The target is a bacterial probable nicotinate-nucleotide adenylyltransferase.

Target sequence: MRFGILGGTFDPIHFGHLRTAEEVGEIFELKKVFLIPSKKPPHKKGRPVSPFSDRVDMLRLAIKGSQRLDVLDIEGKRPGYSYTIDTLKDIASNTGLGKTQDIYFILGIDAFMEISTWKDYKELFCYSNFVVVDRPGYDNNREDILKELGIRYVKRRDKRSFCLESGKSLFFISVTFMDISSTQIRELIRKGKSVSFLLPEEVKGYILKKGLYRNEVY

Starting binder sequence: MNKEELKELARMMLDIYENDKELVQKRKEIINENVDLEVDDFAKLFFPNIDLDEDMDDDDMEEFEDLVALFYALIIVDSEDSKKRLEDFVNQ

The two are predicted to dock like this:
Amino acid sequence: MRFGILGGTFDPIHFGHLRTAEEVGEIFELKKVFLIPSKKPPHKKGRPVSPFSDRVDMLRLAIKGSQRLDVLDIEGKRPGYSYTIDTLKDIASNTGLGKTQDIYFILGIDAFMEISTWKDYKELFCYSNFVVVDRPGYDNNREDILKELGIRYVKRRDKRSFCLESGKSLFFISVTFMDISSTQIRELIRKGKSVSFLLPEEVKGYILKKGLYRNEVY
Amino acid sequence: MNKEELKELARMMLDIYENDKELVQKRKEIINENVDLEVDDFAKLFFPNIDLDEDMDDDDMEEFEDLVALFYALIIVDSEDSKKRLEDFVNQ
């Protein structure tokens, strides 16, 4: 069974996340795409992050009724900071989730450009296939990025996907781009402005009921 | 290529890896010197008469490229996992 993994803080989840997960799931015929919230994201030290339980609750509300999207709170069960390599290793050890050849790790091009800062980043490519989602206005040479990262490859026929030494593949794709970010949503709420149509209405209701993001530090 | 032809390709990949070590070493030298190889060119390094001009449906094309990915890992790093997956594909 092929399945996808989309990691993130999800503070909050929004339609940009949901659309990306759905479209990648369609393109690669993934039976499931697991949204995996970070418990203690290492790249966001010093910024207040909503409680993990609230972020999980919002994810579950956002995907309610979906046949493809699901939530995996595996990082909530570990001490310390959330590192992708540890999550992939945990998934690889679990006989219920399949083999590493069936795993498709999904990330945006901006995150991929910084992947060399991730814990044990070269080892990541042994634990899953990688799907890098491009965005409009980002002009990059894929081969140059891989060469700079020291990643050896054989180029697939589409000229934008690559066979890696791990036996896994790296794909660069485009999906429907929504210029929506969690930062923008948090700022709108702080300013008392509407976030309607940026995220699911049940998630908006949860945010208002819990009072999230109203008193964020400038 | 169809499914039967792809199984035969995988058998030949395994046979080359196990039984033609001189060819494997000479091709590794070419691969190491050429950082921008494409899957079709890589396949022709080992299978010079392979017919890649056939129309493949999308599933067969994906399977061809996945076999190349496994063979690449097998050739470059002697991947035991890739060897096992090629064997599993042959025995489906």

All structures and binding outcomes described here are computer predictions, not measurements.

What happens in the first round, when E65Y replaces a glutamate in the binder's fourth helix with tyrosine?

The variant is predicted to bind more tightly than the starting design. Glu65 forms a salt bridge with target Arg156 and a hydrogen bond to the backbone of target Arg157. Tyr65 gives these up but still lies against Arg156. Nearby, binder Val68 and Ala69 gain contacts with target Cys163 and Gly167, respectively, and binder Glu62 replaces Asp66 in a salt bridge with Arg156. An aromatic ring may suit the arginine's flat guanidinium group and help the helix settle. This variant becomes the template, the best design so far, on which further substitutions are made.

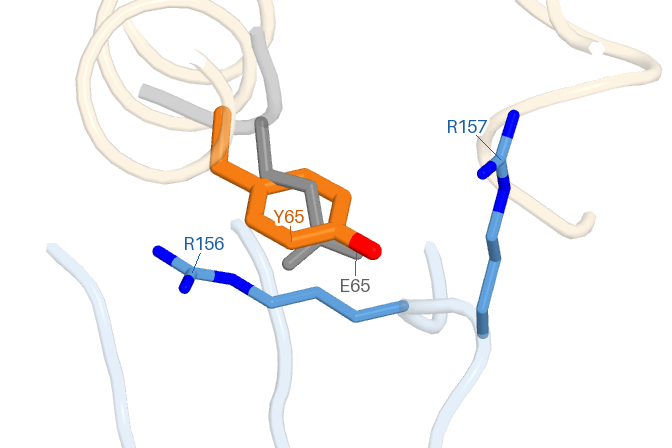
E65Y is shown with the old side chain in gray, the new one in orange, and target Arg156 and Arg157 in blue. The close-ups each come from a single predicted structure, whose polar contacts are dashed; a bond that most other predictions lack is treated as absent in the text.

How does the template respond to V39D, in the binder's third helix?

Predicted affinity decreases sharply. Val39 rests against target Val154 and Arg156, while its backbone hydrogen-bonds to that of target Lys155. The variant cannot be placed reliably on the target, so its contacts are unknown. Burying a carboxylate beside Val154 is probably costly, even with basic residues close by. The template keeps Val39.

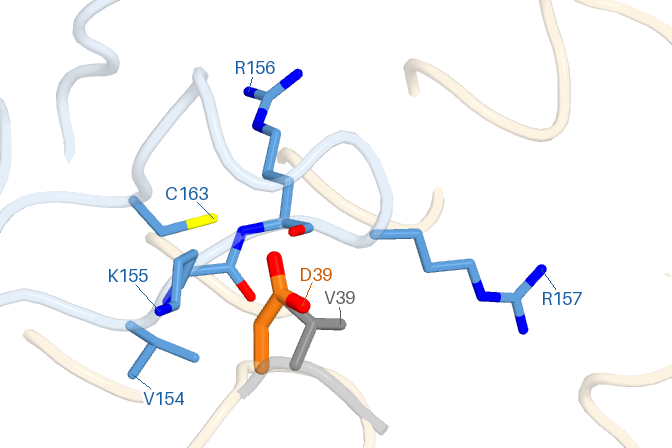
V39D is laid onto the template's pose, beside target Val154, Lys155, Arg156, Arg157 and Cys163.

What does V77Q do by placing an amide in the binder's fourth helix?

Predicted affinity stays about the same. Val77 only grazes target Arg152 and Glu165, whereas the longer Gln77 makes a hydrogen bond to Glu165. That bond may be worth little more than the bonds to water it replaces. The substitution is not kept.

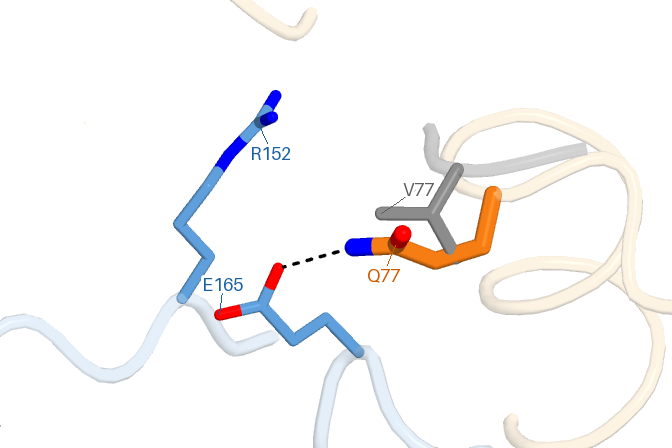
V77Q is shown with target Arg152 and Glu165.

Does it matter if D59E lengthens an acidic side chain in the same helix?

The variant is predicted to bind about as tightly as the template. Neither Asp59 nor Glu59 keeps a lasting contact with the target, and the charge is conserved, which probably explains the result. Asp59 stays.

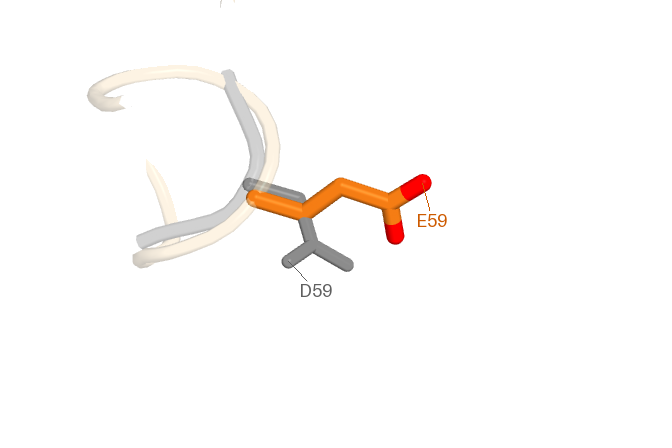
D59E is shown with no target residue near enough to draw.

What follows when F42H exchanges one ring for another in the binder's third helix?

This design is predicted to bind far more weakly. Phe42 sits against target Val154, but His42 has no stable partner on the target, and the binder adopts a different pose. The smaller, more polar imidazole seems unable to supply the hydrophobic contact that helps position the binder. The template retains Phe42.

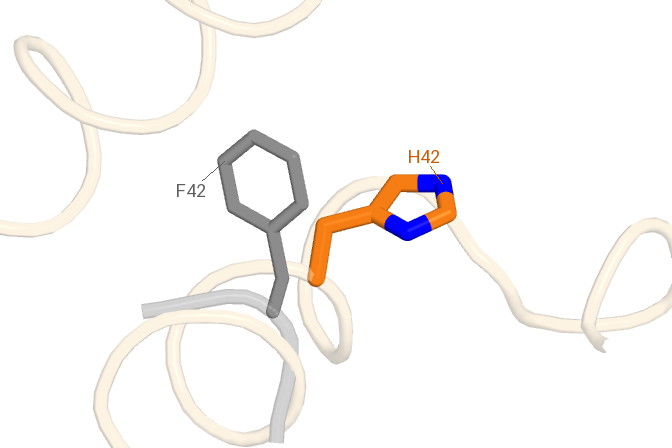
F42H is shown with the template laid onto the variant's pose and no target residue near enough to draw.

How does D40W, which puts tryptophan in the third helix, affect the design?

It brings a large decrease in predicted affinity. Binder Asp40 forms a salt bridge with target Arg157. Trp40 touches the same arginine but cannot pair with its charge. The hydrogen bond from the backbone of binder Leu52 to Arg157 also disappears, as does the contact between binder Val68 and target Cys163. The aspartate may hold Arg157 where the binder's loop can engage it too. Asp40 is retained.

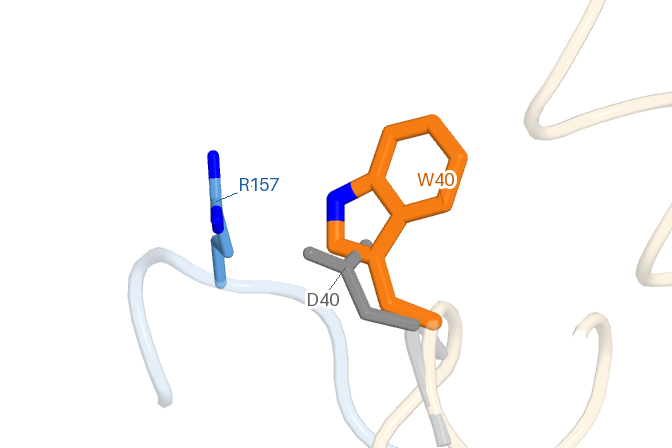
D40W is shown with target Arg157.

What is the effect of A69L, a larger hydrophobic side chain in the binder's fourth helix?

The variant is predicted to bind much more weakly. Ala69 fits against target Cys163 and Gly167, and with leucine there is no dependable model of the complex. The likely reason is space: the helix approaches the target closely here, leaving room for a methyl group but perhaps little else. The template keeps Ala69.

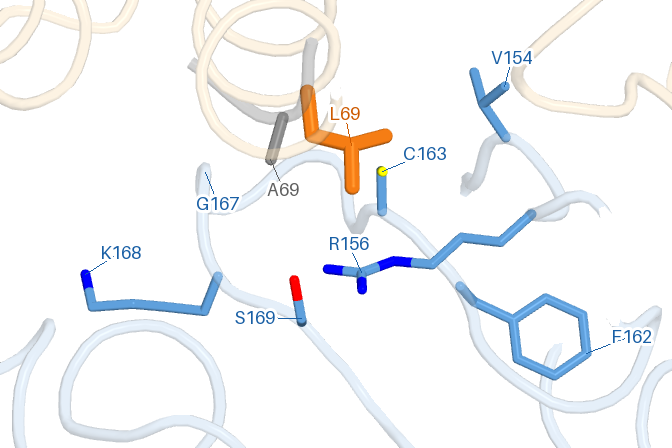
A69L is laid onto the template's pose, among target residues including Val154, Arg156, Cys163 and Gly167.

What happens when Y65Q puts glutamine in place of the tyrosine introduced earlier?

Predicted affinity decreases. Where Tyr65 leans on target Arg156, Gln65 touches both Arg156 and Arg157 and hydrogen-bonds to the latter's backbone, much as the original glutamate does. Binder Val68 loses its contact with target Cys163, and binder Ala69 its contact with target Gly167. Both flexible polar residues fall behind tyrosine, which suggests that the benefit comes from the ring and the accompanying helix packing, beyond simply removing a charge. Tyr65 stays.

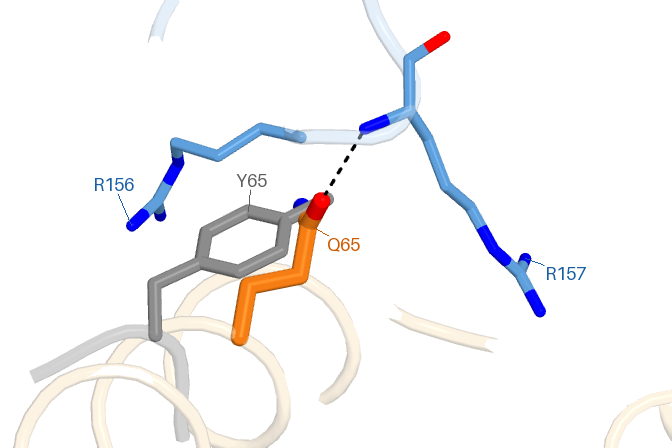
Y65Q is shown with target Arg156 and Arg157.

How does the design fare when Y72F removes a hydroxyl group from the binder's fourth helix?

Predicted affinity increases. Tyr72 nestles among target Arg152, Tyr153, Val154, Leu164 and Glu165 and hydrogen-bonds to the backbone of Tyr153. Phe72 keeps the same neighbors without that bond. Elsewhere, binder Asp36 switches its salt bridge from target Lys147 to Lys155. The ring appears to be what matters, and the hydroxyl may cost more to strip of water than its bond repays. Y72F joins E65Y in the template.

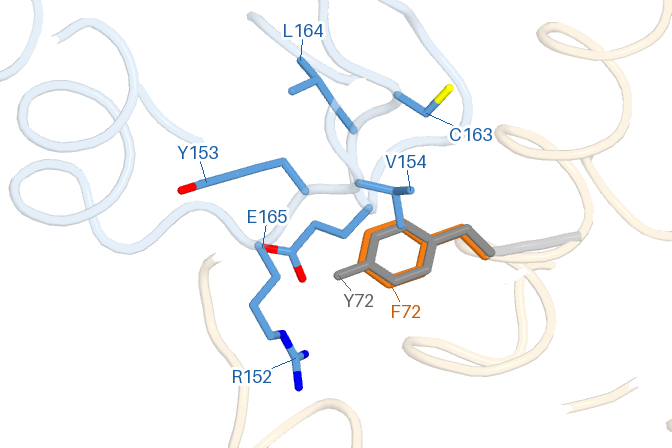
Y72F is shown with target Arg152, Tyr153, Val154, Cys163, Leu164 and Glu165.

What comes of I76D, a turn farther along that helix?

The design is predicted to bind far more weakly than the new template. Binder Ile76 lies against target Arg152. Although aspartate could in principle pair with arginine, the variant yields no trustworthy binding arrangement. Isoleucine probably covers the arginine's hydrocarbon stem, a job that a short, charged side chain does poorly. Ile76 remains.

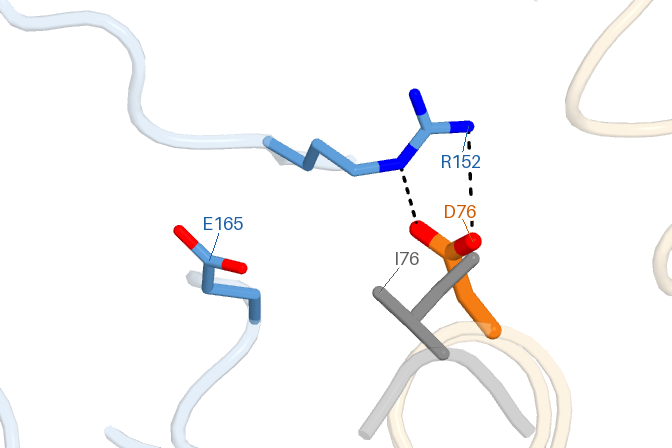
I76D is shown with target Arg152 and Glu165.

Does trimming a side chain in the binder's fifth helix with V90A make a difference?

Predicted affinity is essentially unchanged. Neither Val90 nor Ala90 is in consistent contact with the target, so the interface presumably has little to lose. The template stays as it is.

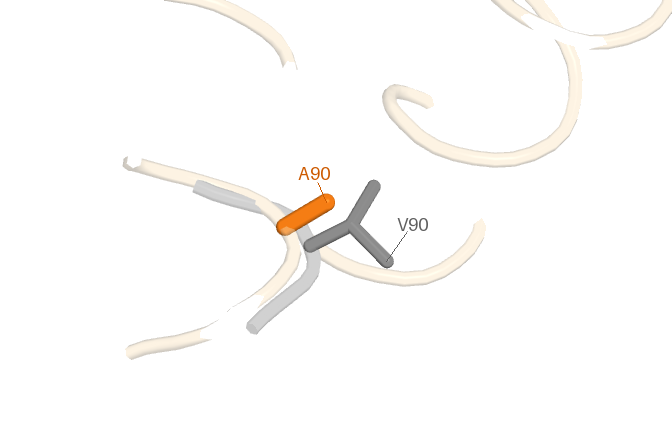
V90A is shown with no target residue close enough to include.

What does V77Q do now that the template carries Phe72?

Once again, predicted affinity holds level. Binder Gln77 replaces valine's faint contact with target Arg152 and Glu165 by a hydrogen bond to Glu165. The bond brings no evident advantage in either round, and Val77 stays.

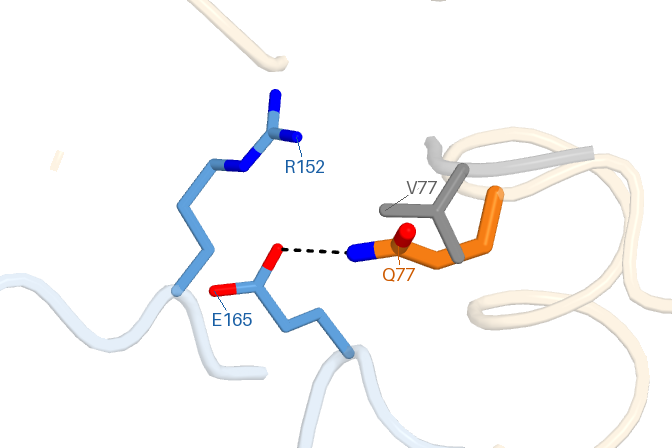
V77Q is shown beside target Arg152 and Glu165.

How does I50V, which shortens a side chain in a binder loop, compare with the template?

The two are predicted to bind similarly. Neither Ile50 nor Val50 engages the target steadily, and the loop seems to tolerate the smaller residue. The substitution is not carried forward.

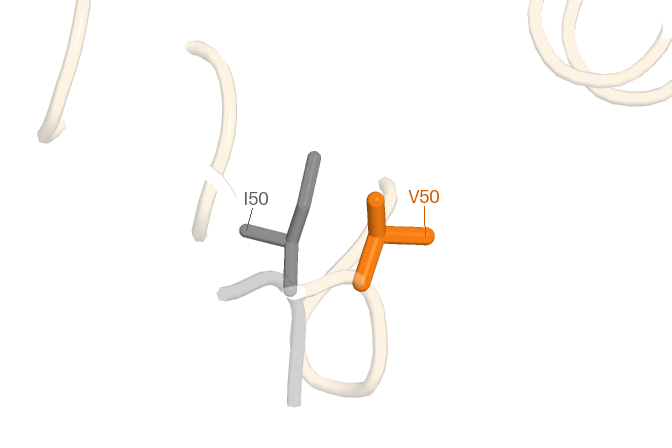
I50V is shown with no target residue within drawing range.

What happens when M61E adds a negative charge to the binder's fourth helix?

There is no appreciable change in predicted affinity. Met61 only brushes target Arg157, and Glu61 forms no lasting contact with it or any other target residue. Binder Tyr65 gains a contact with target Cys163, to no clear effect. Merely placing an acid near an arginine does not ensure a salt bridge. Met61 is retained.

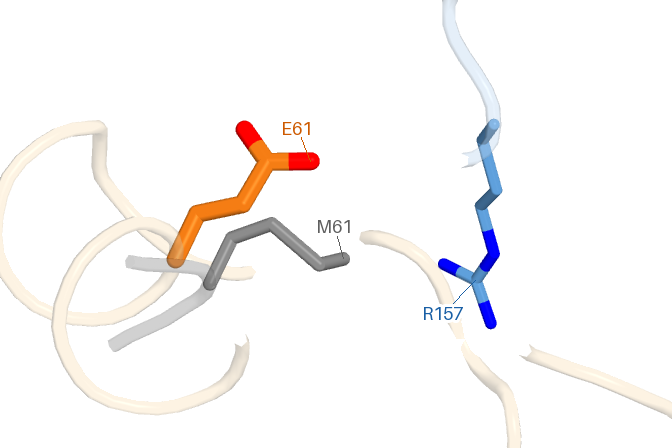
M61E is shown with target Arg157.

How does binder position 76 respond to methionine, in I76M?

The variant is predicted to bind about as tightly as the template. Met76 rests against target Arg152, as Ile76 does. Taken with the aspartate round, this suggests that nonpolar character matters more here than exact shape. The template keeps Ile76.

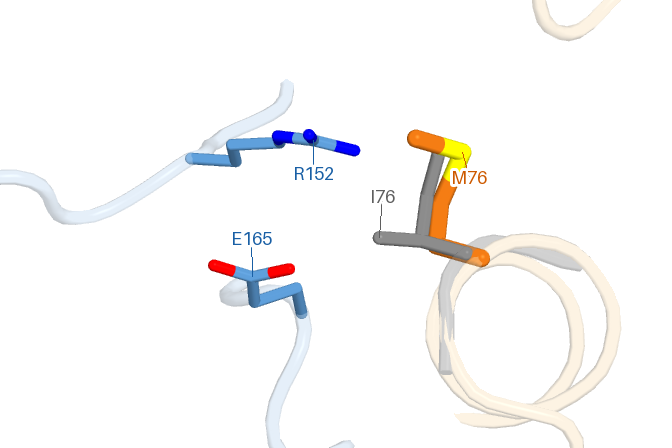
I76M is shown with target Arg152 and Glu165.

What results from E62W, which sets a large aromatic group in the fourth helix?

Predicted affinity remains about the same. In this template binder Glu62 has no persistent target contact, while Trp62 reaches target Phe28 and Phe171. The contacts do not explain why this added packing brings no gain. The substitution is not adopted.

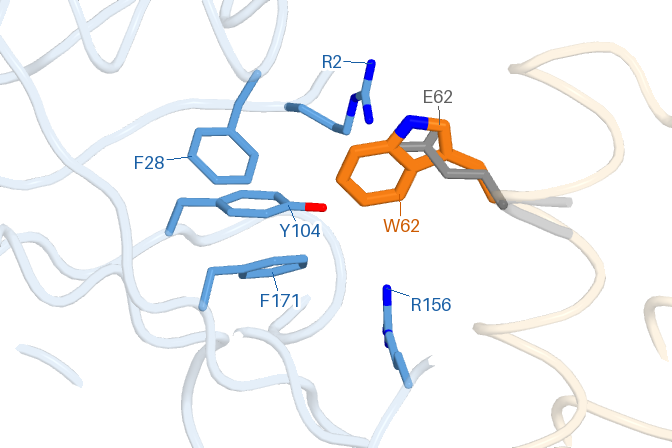
E62W is shown with target Arg2, Phe28, Tyr104, Arg156 and Phe171.

The best design overall is E65Y/Y72F. It is predicted to bind far more tightly than the starting design, and its interface is modelled with confidence.

Final binder sequence: MNKEELKELARMMLDIYENDKELVQKRKEIINENVDLEVDDFAKLFFPNIDLDEDMDDDDMEEFYDLVALFFALIIVDSEDSKKRLEDFVNQ

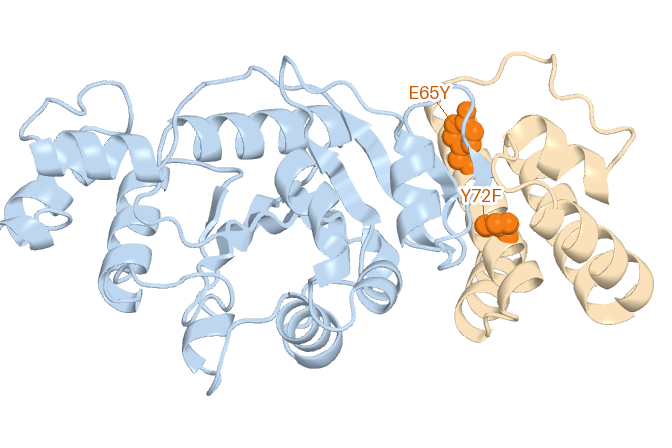
The whole final complex is shown with the target in pale blue, the binder in pale orange and the E65Y/Y72F side chains as orange spheres.

The predictions favor a binder that covers the target from Arg152 to Arg157 and from Cys163 to Gly167. The backbones of binder Leu37 and Val39 pair with that of target Lys155, while hydrophobic side chains at binder positions 39, 42 and 72 gather around target Val154, with phenylalanine preferred to tyrosine at 72. They also favor tyrosine at binder position 65 against target Arg156, aspartate at 40 paired with target Arg157, a small alanine at 69 against target Cys163 and Gly167, and isoleucine or methionine at 76 against target Arg152.

In the binder, the predictions argue against aspartate at 39 or 76, histidine at 42, tryptophan at 40, extra bulk at 69, and glutamate or glutamine at 65. The substitutions tried at 50, 59, 61, 62, 77 and 90 leave predicted affinity about level even when they add a contact, so a close, largely nonpolar fit at the center appears to matter more than extra interactions at the edge.